The target is a YqgF/RNase H-like domain-containing protein from the Terrabacteria group.

Target sequence: MNSTCIVAVDPGRAKCGVAVLSATGQVLHQDIIPTEMVGETVDMLMRQHGARSIVIGRGTAADAVMDRLIEFRERSQIITVTERNTTLLARRRYWQDHAPGCLTLLLPAGMRIPPRAVDDYAAIIIGERYLHSNGEQ

Starting minibinder sequence: NIALRLIKIARKIVKKAEKILRAIYKKFKKIMKKLEKKVKEDGDDDGDEKKERIEKIREAFLIIMMPFFRILFDLEDFLDELEAALEAQ

Predicted complex (target, then binder):
Amino acid sequence: MNSTCIVAVDPGRAKCGVAVLSATGQVLHQDIIPTEMVGETVDMLMRQHGARSIVIGRGTAADAVMDRLIEFRERSQIITVTERNTTLLARRRYWQDHAPGCLTLLLPAGMRIPPRAVDDYAAIIIGERYLHSNGEQ
Amino acid sequence: NIALRLIKIARKIVKKAEKILRAIYKKFKKIMKKLEKKVKEDGDDDGDEKKERIEKIREAFLIIMMPFFRILFDLEDFLDELEAALEAQ
């Protein structure tokens, strides 16, 4: 019976994906931000949605993002989860939500490039993995 | 080839634009830090109200800046993927 939202972060050297998920997995917010803004942005989203936990993907940029997050929130509020295939799944998730246009369908599937960054979908996947693990307990 | 050269030039322009936006944000952070420090040092009766105003200014600036970064990130990622696809030919 945890009704508290979470904020999920896909860490990157230049940009981060962020997402707010409800306890049931509903996506309440998703965005892509410069890494320099991650601390302030996550703090803002947590206050706006009443979130008490941050879920961050493990990766090469995770340490730098963690350093920025602890300027605003306690380390005990930050949970690290393993990232496996998040980029591939983020691209797949984008196309599930956005049907390819007619011109895009003329390309082979391997050459279908999303017209935008999908780091926000990577953050959603990270949050969903965390909620799935907790939901099994 | 000519297509690859044009893509590389476009990517450099996008990266330069990102640098400018990051510098603007860095200057904004310095200004906000100075303002927060001054409010703390003054310690007057309406300090809580001033802190709330500062926080709202920060949030408004974040919201304003995000779309500009988003446009550049989308362009950069698209150009990177396109270049990789053409080089694989």
């Amino acid at each position: 019976m945890n009704s508290t939202c979470i904020v999920a972060v896909d860490p990157g050297r230049a940009k981060c994906g962020v997402a707010v998920l409800s306890a049931t997995g509903q996506v309440l917010h998703q965005d892509i931000i410069p890494t320099e803004m991650v601390g302030e942005t996550v703090d803002m989203l947590m206050r706006q949605h009443g979130a008490r936990s941050i879920v961050i993907g493990r990766g090469t940029a995770a340490d730098a993002v963690m350093d920025r997050l602890i300027e605003f929130r306690e380390r005990s509020q930050i949970i690290t989860v393993t990232e496996r295939n998040t980029t591939l799944l983020a691209r797949r998730r984008y196309w599930q939500d956005h049907a390819p246009g007619c011109l895009t369908l003329l390309l082979p599937a391997g050459m279908r490039i999303p017209p935008r960054a999908v780091d926000d979908y990577a953050a959603i996947i990270i949050g969903e993995r965390y909620l799935h693990s907790n939901g099994e307990q | 080839n000519i297509a690859l050269r044009l893509i590389k030039i476009a990517r450099k322009i996008v990266k330069k634009a990102e640098k400018i936006l990051r510098a603007i944000y860095k200057k904004f952070k310095k200004i906000m830090k100075k303002l927060e420090k001054k409010v703390k040092e003054d310690g007057d009766d309406d300090g809580d109200e001033k802190k709330e105003r500062i926080e709202k200014i920060r949030e408004a600036f974040l919201i304003i800046m995000m779309p500009f970064f988003r446009i550049l990130f989308d362009l950069e990622d698209f150009l990177d993927e396109l270049e990789a696809a053409l080089e694989a030919q």

All structures and binding changes here are computed from predicted interfaces, not measured.

Problem: Imagine a variant differing from the parent sequence (the best binder so far) only by phenylalanine 73 to glutamate. How would its predicted affinity compare?

Solution: It is far lower, with no reliable bound arrangement. The binder's Phe73 rests against the target's Lys15, Ile32, Ile33 and Pro34, a largely nonpolar patch that probably accommodates a negative charge poorly.

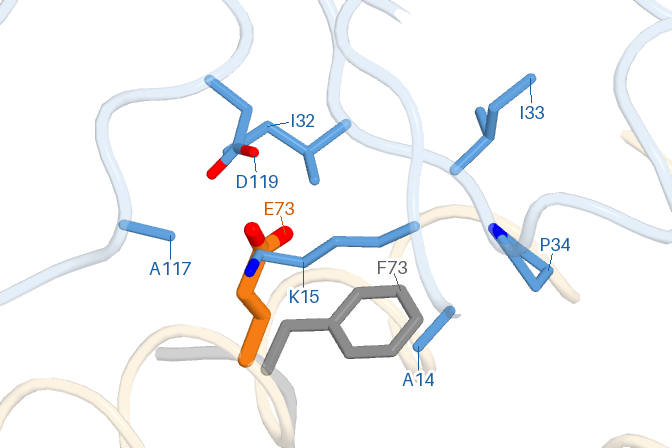
Phenylalanine 73 (gray) to glutamate (orange), overlaid on the parent's pose, near target Lys15, Ile32, Ile33 and Pro34 (blue). Here and below, any dashes link polar atoms that lie close in one sampled model; the text follows the consensus of the predictions, so the two can differ.

Problem: Could tyrosine 25 to phenylalanine, glutamate 55 to threonine and phenylalanine 73 to histidine tighten the predicted hold?

Solution: No, it stays similar. Phe25 loses the hydrogen bond to target Glu40, and His73 keeps only target Lys15. Thr55 gives up a salt bridge to target Arg47, but binder Glu52 forms one, perhaps compensating.

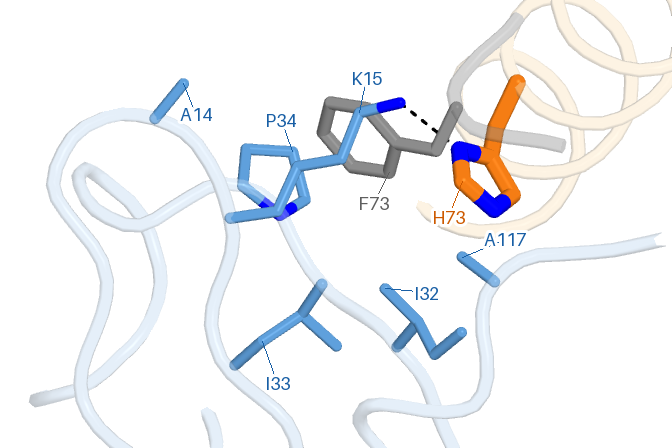
Phenylalanine 73 to histidine, near target Lys15, Ile32, Ile33 and Pro34.

Problem: Which way does predicted affinity move with lysine 29 to arginine, arginine 58 to leucine, phenylalanine 69 to leucine and leucine 82 to lysine?

Solution: Sharply downward, leaving no dependable pose. In the parent, Lys29 and Arg58 meet target Glu40, while Phe69 covers target Pro34 and Met37. The new leucines may serve these sites poorly, but no edit is isolated.

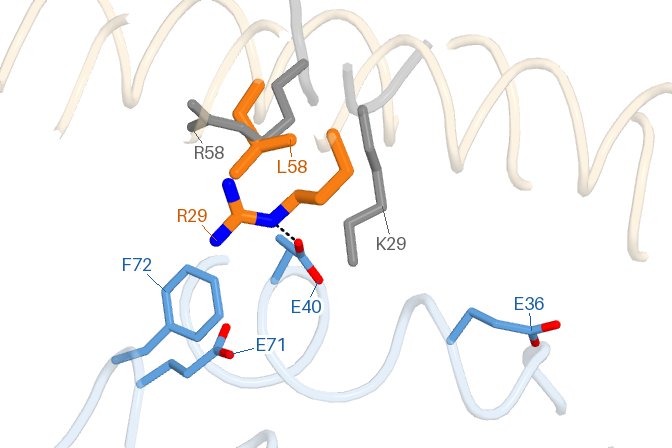
Lysine 29 to arginine and arginine 58 to leucine, near target Glu36, Glu40, Glu71 and Phe72.

Problem: Say whether phenylalanine 69 to tyrosine raises predicted binding.

Solution: It doesn't; it lowers it. The ring stays against target Pro34 and Met37 and adds a hydrogen bond to Glu36, so the contacts don't explain the loss. Shedding water from the hydroxyl may cost more than the bond returns.

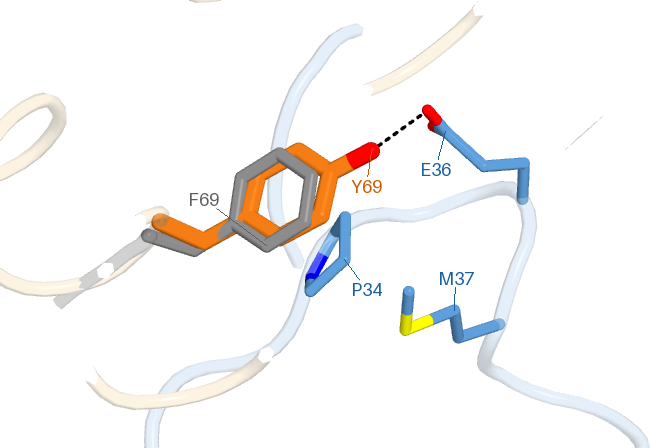
Phenylalanine 69 to tyrosine, near target Pro34, Glu36 and Met37.

Problem: Imagine glutamate 59 to asparagine, leucine 62 to tyrosine, aspartate 74 to glutamate and glutamate 81 to aspartate. How would predicted affinity compare?

Solution: It is lower. Positions 59 and 81 lose salt bridges to target Arg47 and Arg91, and Glu74 loses the hydrogen bond to target Ala117's backbone. Tyr62 leaves target Met37 and hydrogen-bonds to His29 and Asp31, apparently insufficient compensation.

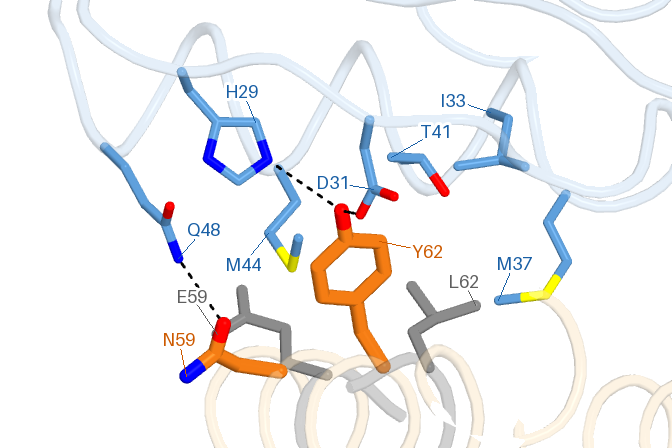
Leucine 62 to tyrosine and glutamate 59 to asparagine, near target His29, Asp31, Met44 and Gln48.

Problem: Could leucine 62 to phenylalanine, phenylalanine 69 to tryptophan, phenylalanine 73 to leucine and glutamate 81 to aspartate tighten the predicted hold?

Solution: No, it is far looser, with no convincing pose. Three binder side chains covering the target's nonpolar surface from Ile32 to Met37 change shape together, which may spoil the fit.

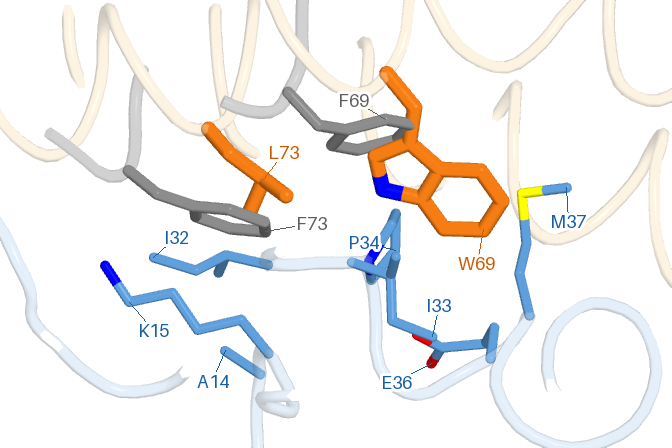
Phenylalanine 73 to leucine and phenylalanine 69 to tryptophan, near target Ile32, Ile33, Pro34 and Met37.

Problem: Which way does predicted affinity move with tyrosine 25 to leucine?

Solution: It stays about level. Leu25, on the first helix, loses the hydrogen bond to target Glu40 but keeps Glu36 and Met37 and reaches Pro34. Nonpolar contact seems sufficient here.

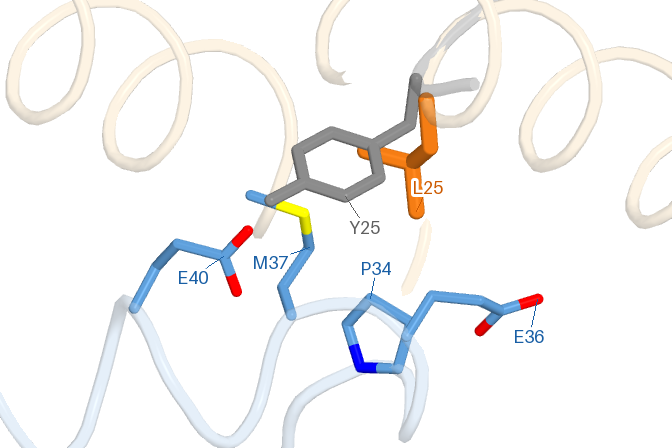
Tyrosine 25 to leucine, near target Pro34, Glu36, Met37 and Glu40.

Problem: Say whether arginine 22 to lysine, glutamate 55 to proline, leucine 82 to isoleucine and glutamine 89 to methionine raise predicted binding.

Solution: They lower it. Lys22 keeps the salt bridge to target Glu36 but loses the hydrogen bond to Ala14's backbone. Pro55 forfeits the bridge to target Arg47 and may distort the second helix. Positions 82 and 89 contribute little contact before or after.

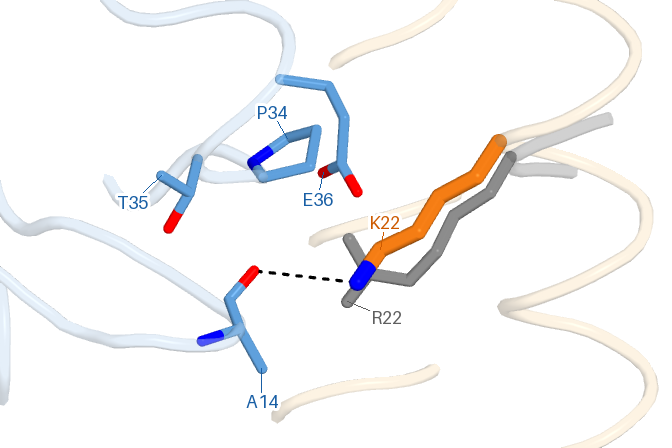
Arginine 22 to lysine, near target Ala14 and Glu36.

Problem: Imagine leucine 62 to serine, phenylalanine 69 to tyrosine, phenylalanine 78 to leucine and glutamate 81 to tyrosine. How would predicted affinity compare?

Solution: It is lower, and the binder shifts. Ser62 only grazes target Met37 and Glu40, and Leu78 loses target Ile113 and Pro115. Tyr81 trades its bridge to target Arg91 for contact with Leu107 and Pro115. Lost packing probably matters, though Tyr69 is already unfavorable alone.

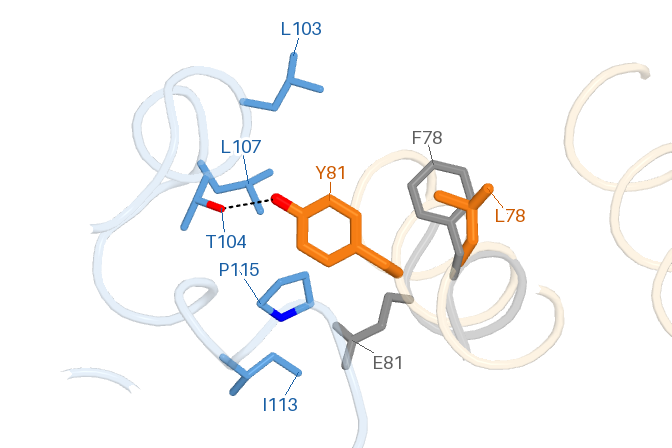
Glutamate 81 to tyrosine and phenylalanine 78 to leucine, with the old binder overlaid on the new pose, near target Leu107, Ile113 and Pro115.

Problem: Could aspartate 74 to histidine tighten the predicted hold?

Solution: Yes, and this variant becomes the parent sequence. Asp74 touches target Arg116 and hydrogen-bonds to Ala117's backbone; His74 lies against both residues instead. Its ring may cover this loop better than a small carboxylate does.

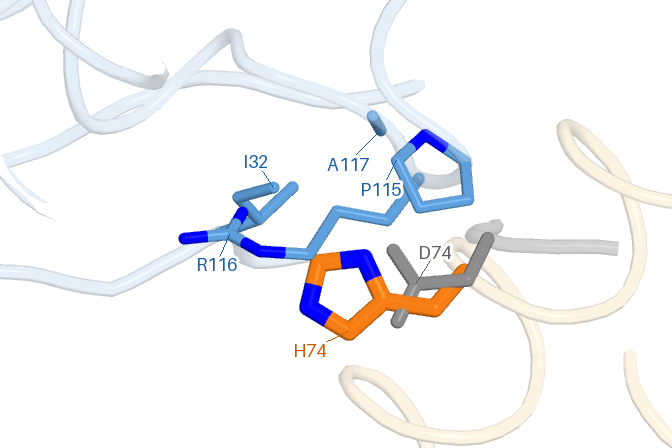
Aspartate 74 to histidine, near target Pro115, Arg116 and Ala117.

Problem: Which way does predicted affinity move with glutamate 59 to lysine, isoleucine 63 to leucine, arginine 70 to lysine and phenylalanine 73 to alanine?

Solution: Steeply downward, with no trustworthy pose. Ala73 removes the ring covering target Ile32, Ile33 and Pro34, and Lys59 brings positive charge near target Arg47. Either could be responsible, as could the subtler edits beside target Met44 and Asp31.

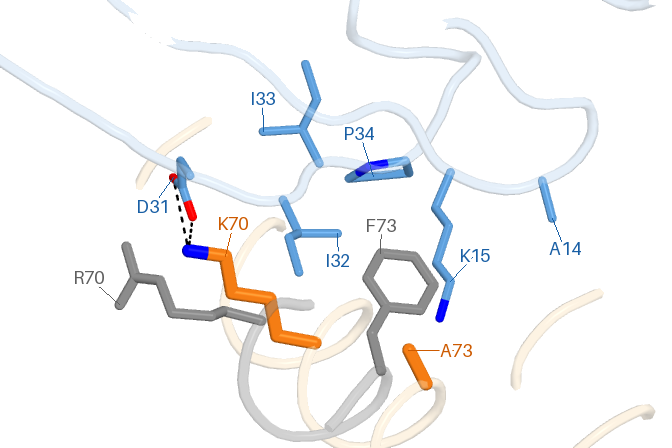
Phenylalanine 73 to alanine and arginine 70 to lysine, near target Asp31, Ile32, Ile33 and Pro34.

Problem: Say whether glutamate 55 to alanine, methionine 66 to asparagine and arginine 70 to lysine raise predicted binding.

Solution: They lower it. Ala55 removes a like charge near target Asp43, and Lys70 preserves the bridge to target Asp31. Asn66 hydrogen-bonds to target Asp31 and Ile32's backbone but loses Thr41, while binder Leu62 and Ile63 leave target Met44. The polar gains may not repay the lost packing.

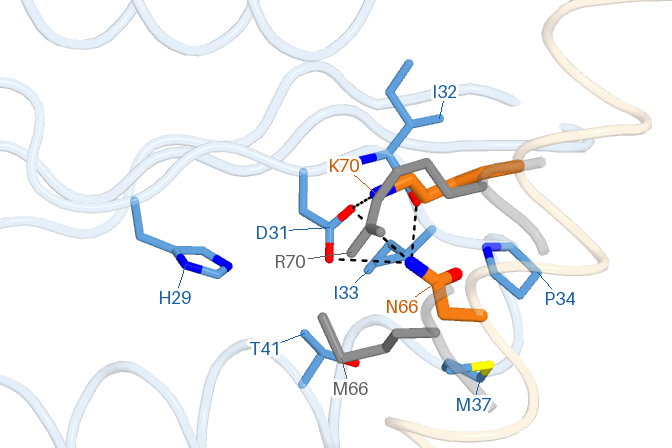
Methionine 66 to asparagine and arginine 70 to lysine, near target Asp31, Ile32, Ile33 and Thr41.

Problem: Imagine lysine 26 to arginine, aspartate 77 to alanine and glutamate 81 to asparagine. How would predicted affinity compare?

Solution: It is higher, and all three edits enter the parent sequence. Arg26 bridges to target Glu36, where lysine makes no lasting contact. Ala77 keeps target Arg116 and Ala117 without carrying a charge, and Asn81 hydrogen-bonds to target Pro114's backbone. Any of these could help.

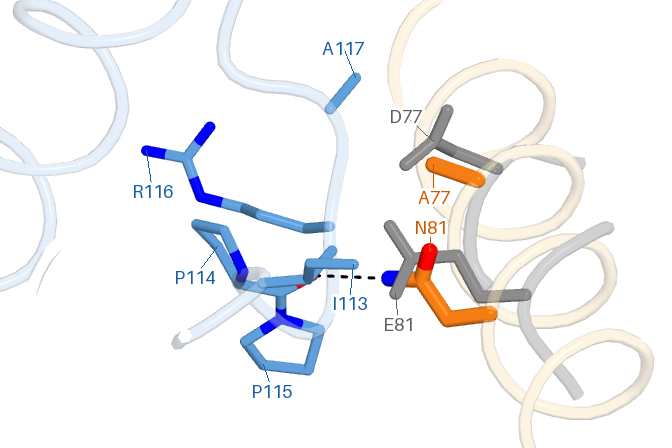
Aspartate 77 to alanine and glutamate 81 to asparagine, near target Pro114, Arg116 and Ala117.

Problem: Could arginine 22 to leucine, lysine 29 to arginine, glutamate 59 to aspartate and isoleucine 64 to lysine tighten the predicted hold?

Solution: Yes, and all four are carried forward. Leu22 exchanges polar bonds to target Ala14 and Glu36 for nonpolar contact with Pro34, still touching Glu36. Arg29 bridges to target Glu71 as well as Glu40. Asp59 pairs with target Arg47 as glutamate does, and Lys64 stays outside the interface. The new packing and bridge plausibly share the credit.

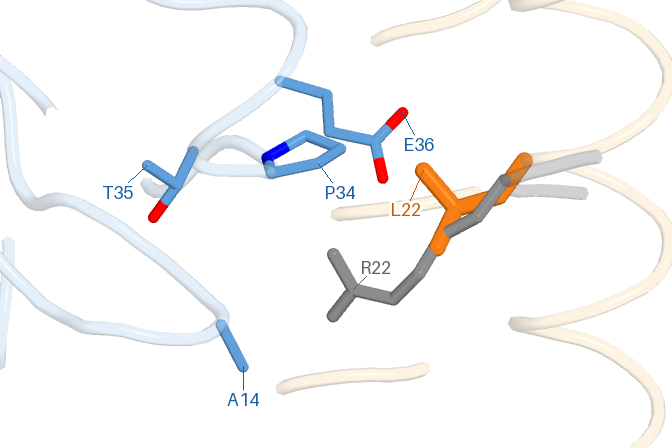
Arginine 22 to leucine, near target Ala14, Pro34 and Glu36.

Problem: Which way does predicted affinity move with tyrosine 25 to valine, arginine 58 to leucine, leucine 62 to alanine and phenylalanine 73 to asparagine?

Solution: Far downward, and the pose becomes uncertain. Smaller side chains probably uncover target Met37 and the Ile32 to Pro34 patch, while Leu58 cannot retain arginine's salt bridge to target Asp43.

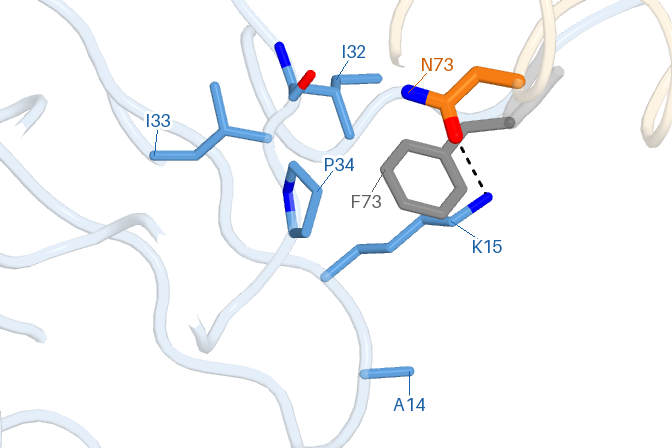
Phenylalanine 73 to asparagine, near target Lys15, Ile32, Ile33 and Pro34.

Problem: Say whether tyrosine 25 to phenylalanine, valine 39 to alanine and isoleucine 63 to glutamine raise predicted binding.

Solution: They don't; it is essentially flat. Phe25 loses its hydrogen bonds but touches target Glu36, Met37 and Glu40, again suggesting that the hydroxyl is dispensable. Gln63 still meets target Met44, and position 39 remains outside the interface.

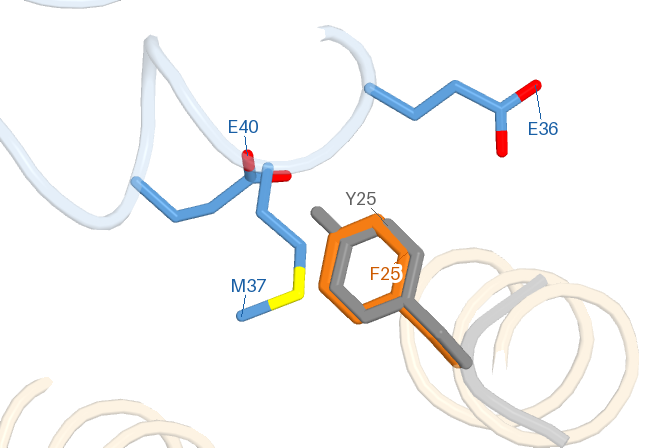
Tyrosine 25 to phenylalanine, near target Glu36, Met37 and Glu40.

Problem: Imagine arginine 29 to methionine, aspartate 59 to glutamate, leucine 62 to phenylalanine and phenylalanine 73 to leucine. How would predicted affinity compare?

Solution: It is lower. Met29 loses the salt bridges to target Glu40 and Glu71, a plausible cause, and Glu59 loses target Met44. Phe62 and Leu73 retain their predecessors' partners, though perhaps with a different fit.

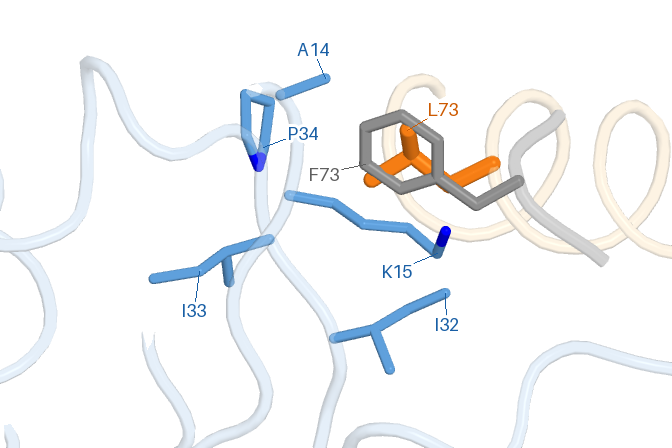
Phenylalanine 73 to leucine, near target Lys15, Ile32, Ile33 and Pro34.

The best design overall, with a confidently modelled interface and far stronger predicted binding than the start, is: NIALRLIKIARKIVKKAEKILLAIYRKFRKIMKKLEKKVKEDGDDDGDEKKERIEKIRDAFLIKMMPFFRILFHLEAFLDNLEAALEAQ

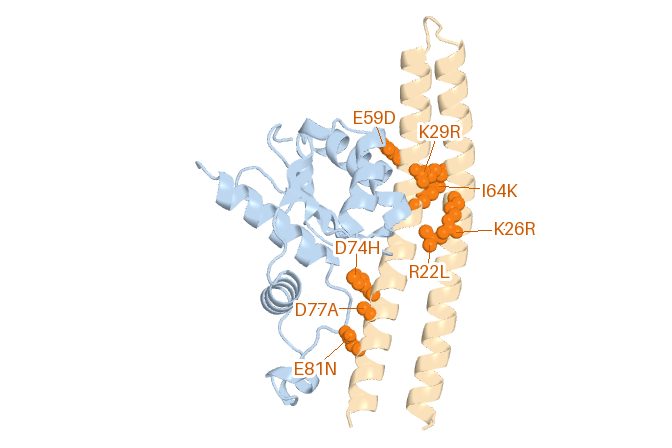
The final complex, with the target pale blue, the binder pale orange and the changed side chains as orange spheres.

The predictions favor a nonpolar core on the binder's second helix: Leu62, Met66, Phe69 and Phe73 covering the target's Ile32, Ile33, Pro34, Met37 and Met44. On the first helix, Leu22 extends this surface, and position 25 accepts tyrosine, phenylalanine or leucine.

Around that core, they favor complementary charges: binder Arg26 for target Glu36, Arg29 for Glu40 and Glu71, Arg58 for Asp43, Asp59 for Arg47, and Arg70 for Asp31. Along the target's Ile113 to Ala117 loop, they favor binder His74, Ala77 and Asn81 over the original acids, with Phe78 retained. Of the adopted edits, only His74 is tested alone.

The clearest things to avoid are glutamate at binder position 73 and tyrosine at 69. Combined edits also argue against shrinking the core side chains or trading their packing for hydrogen bonds.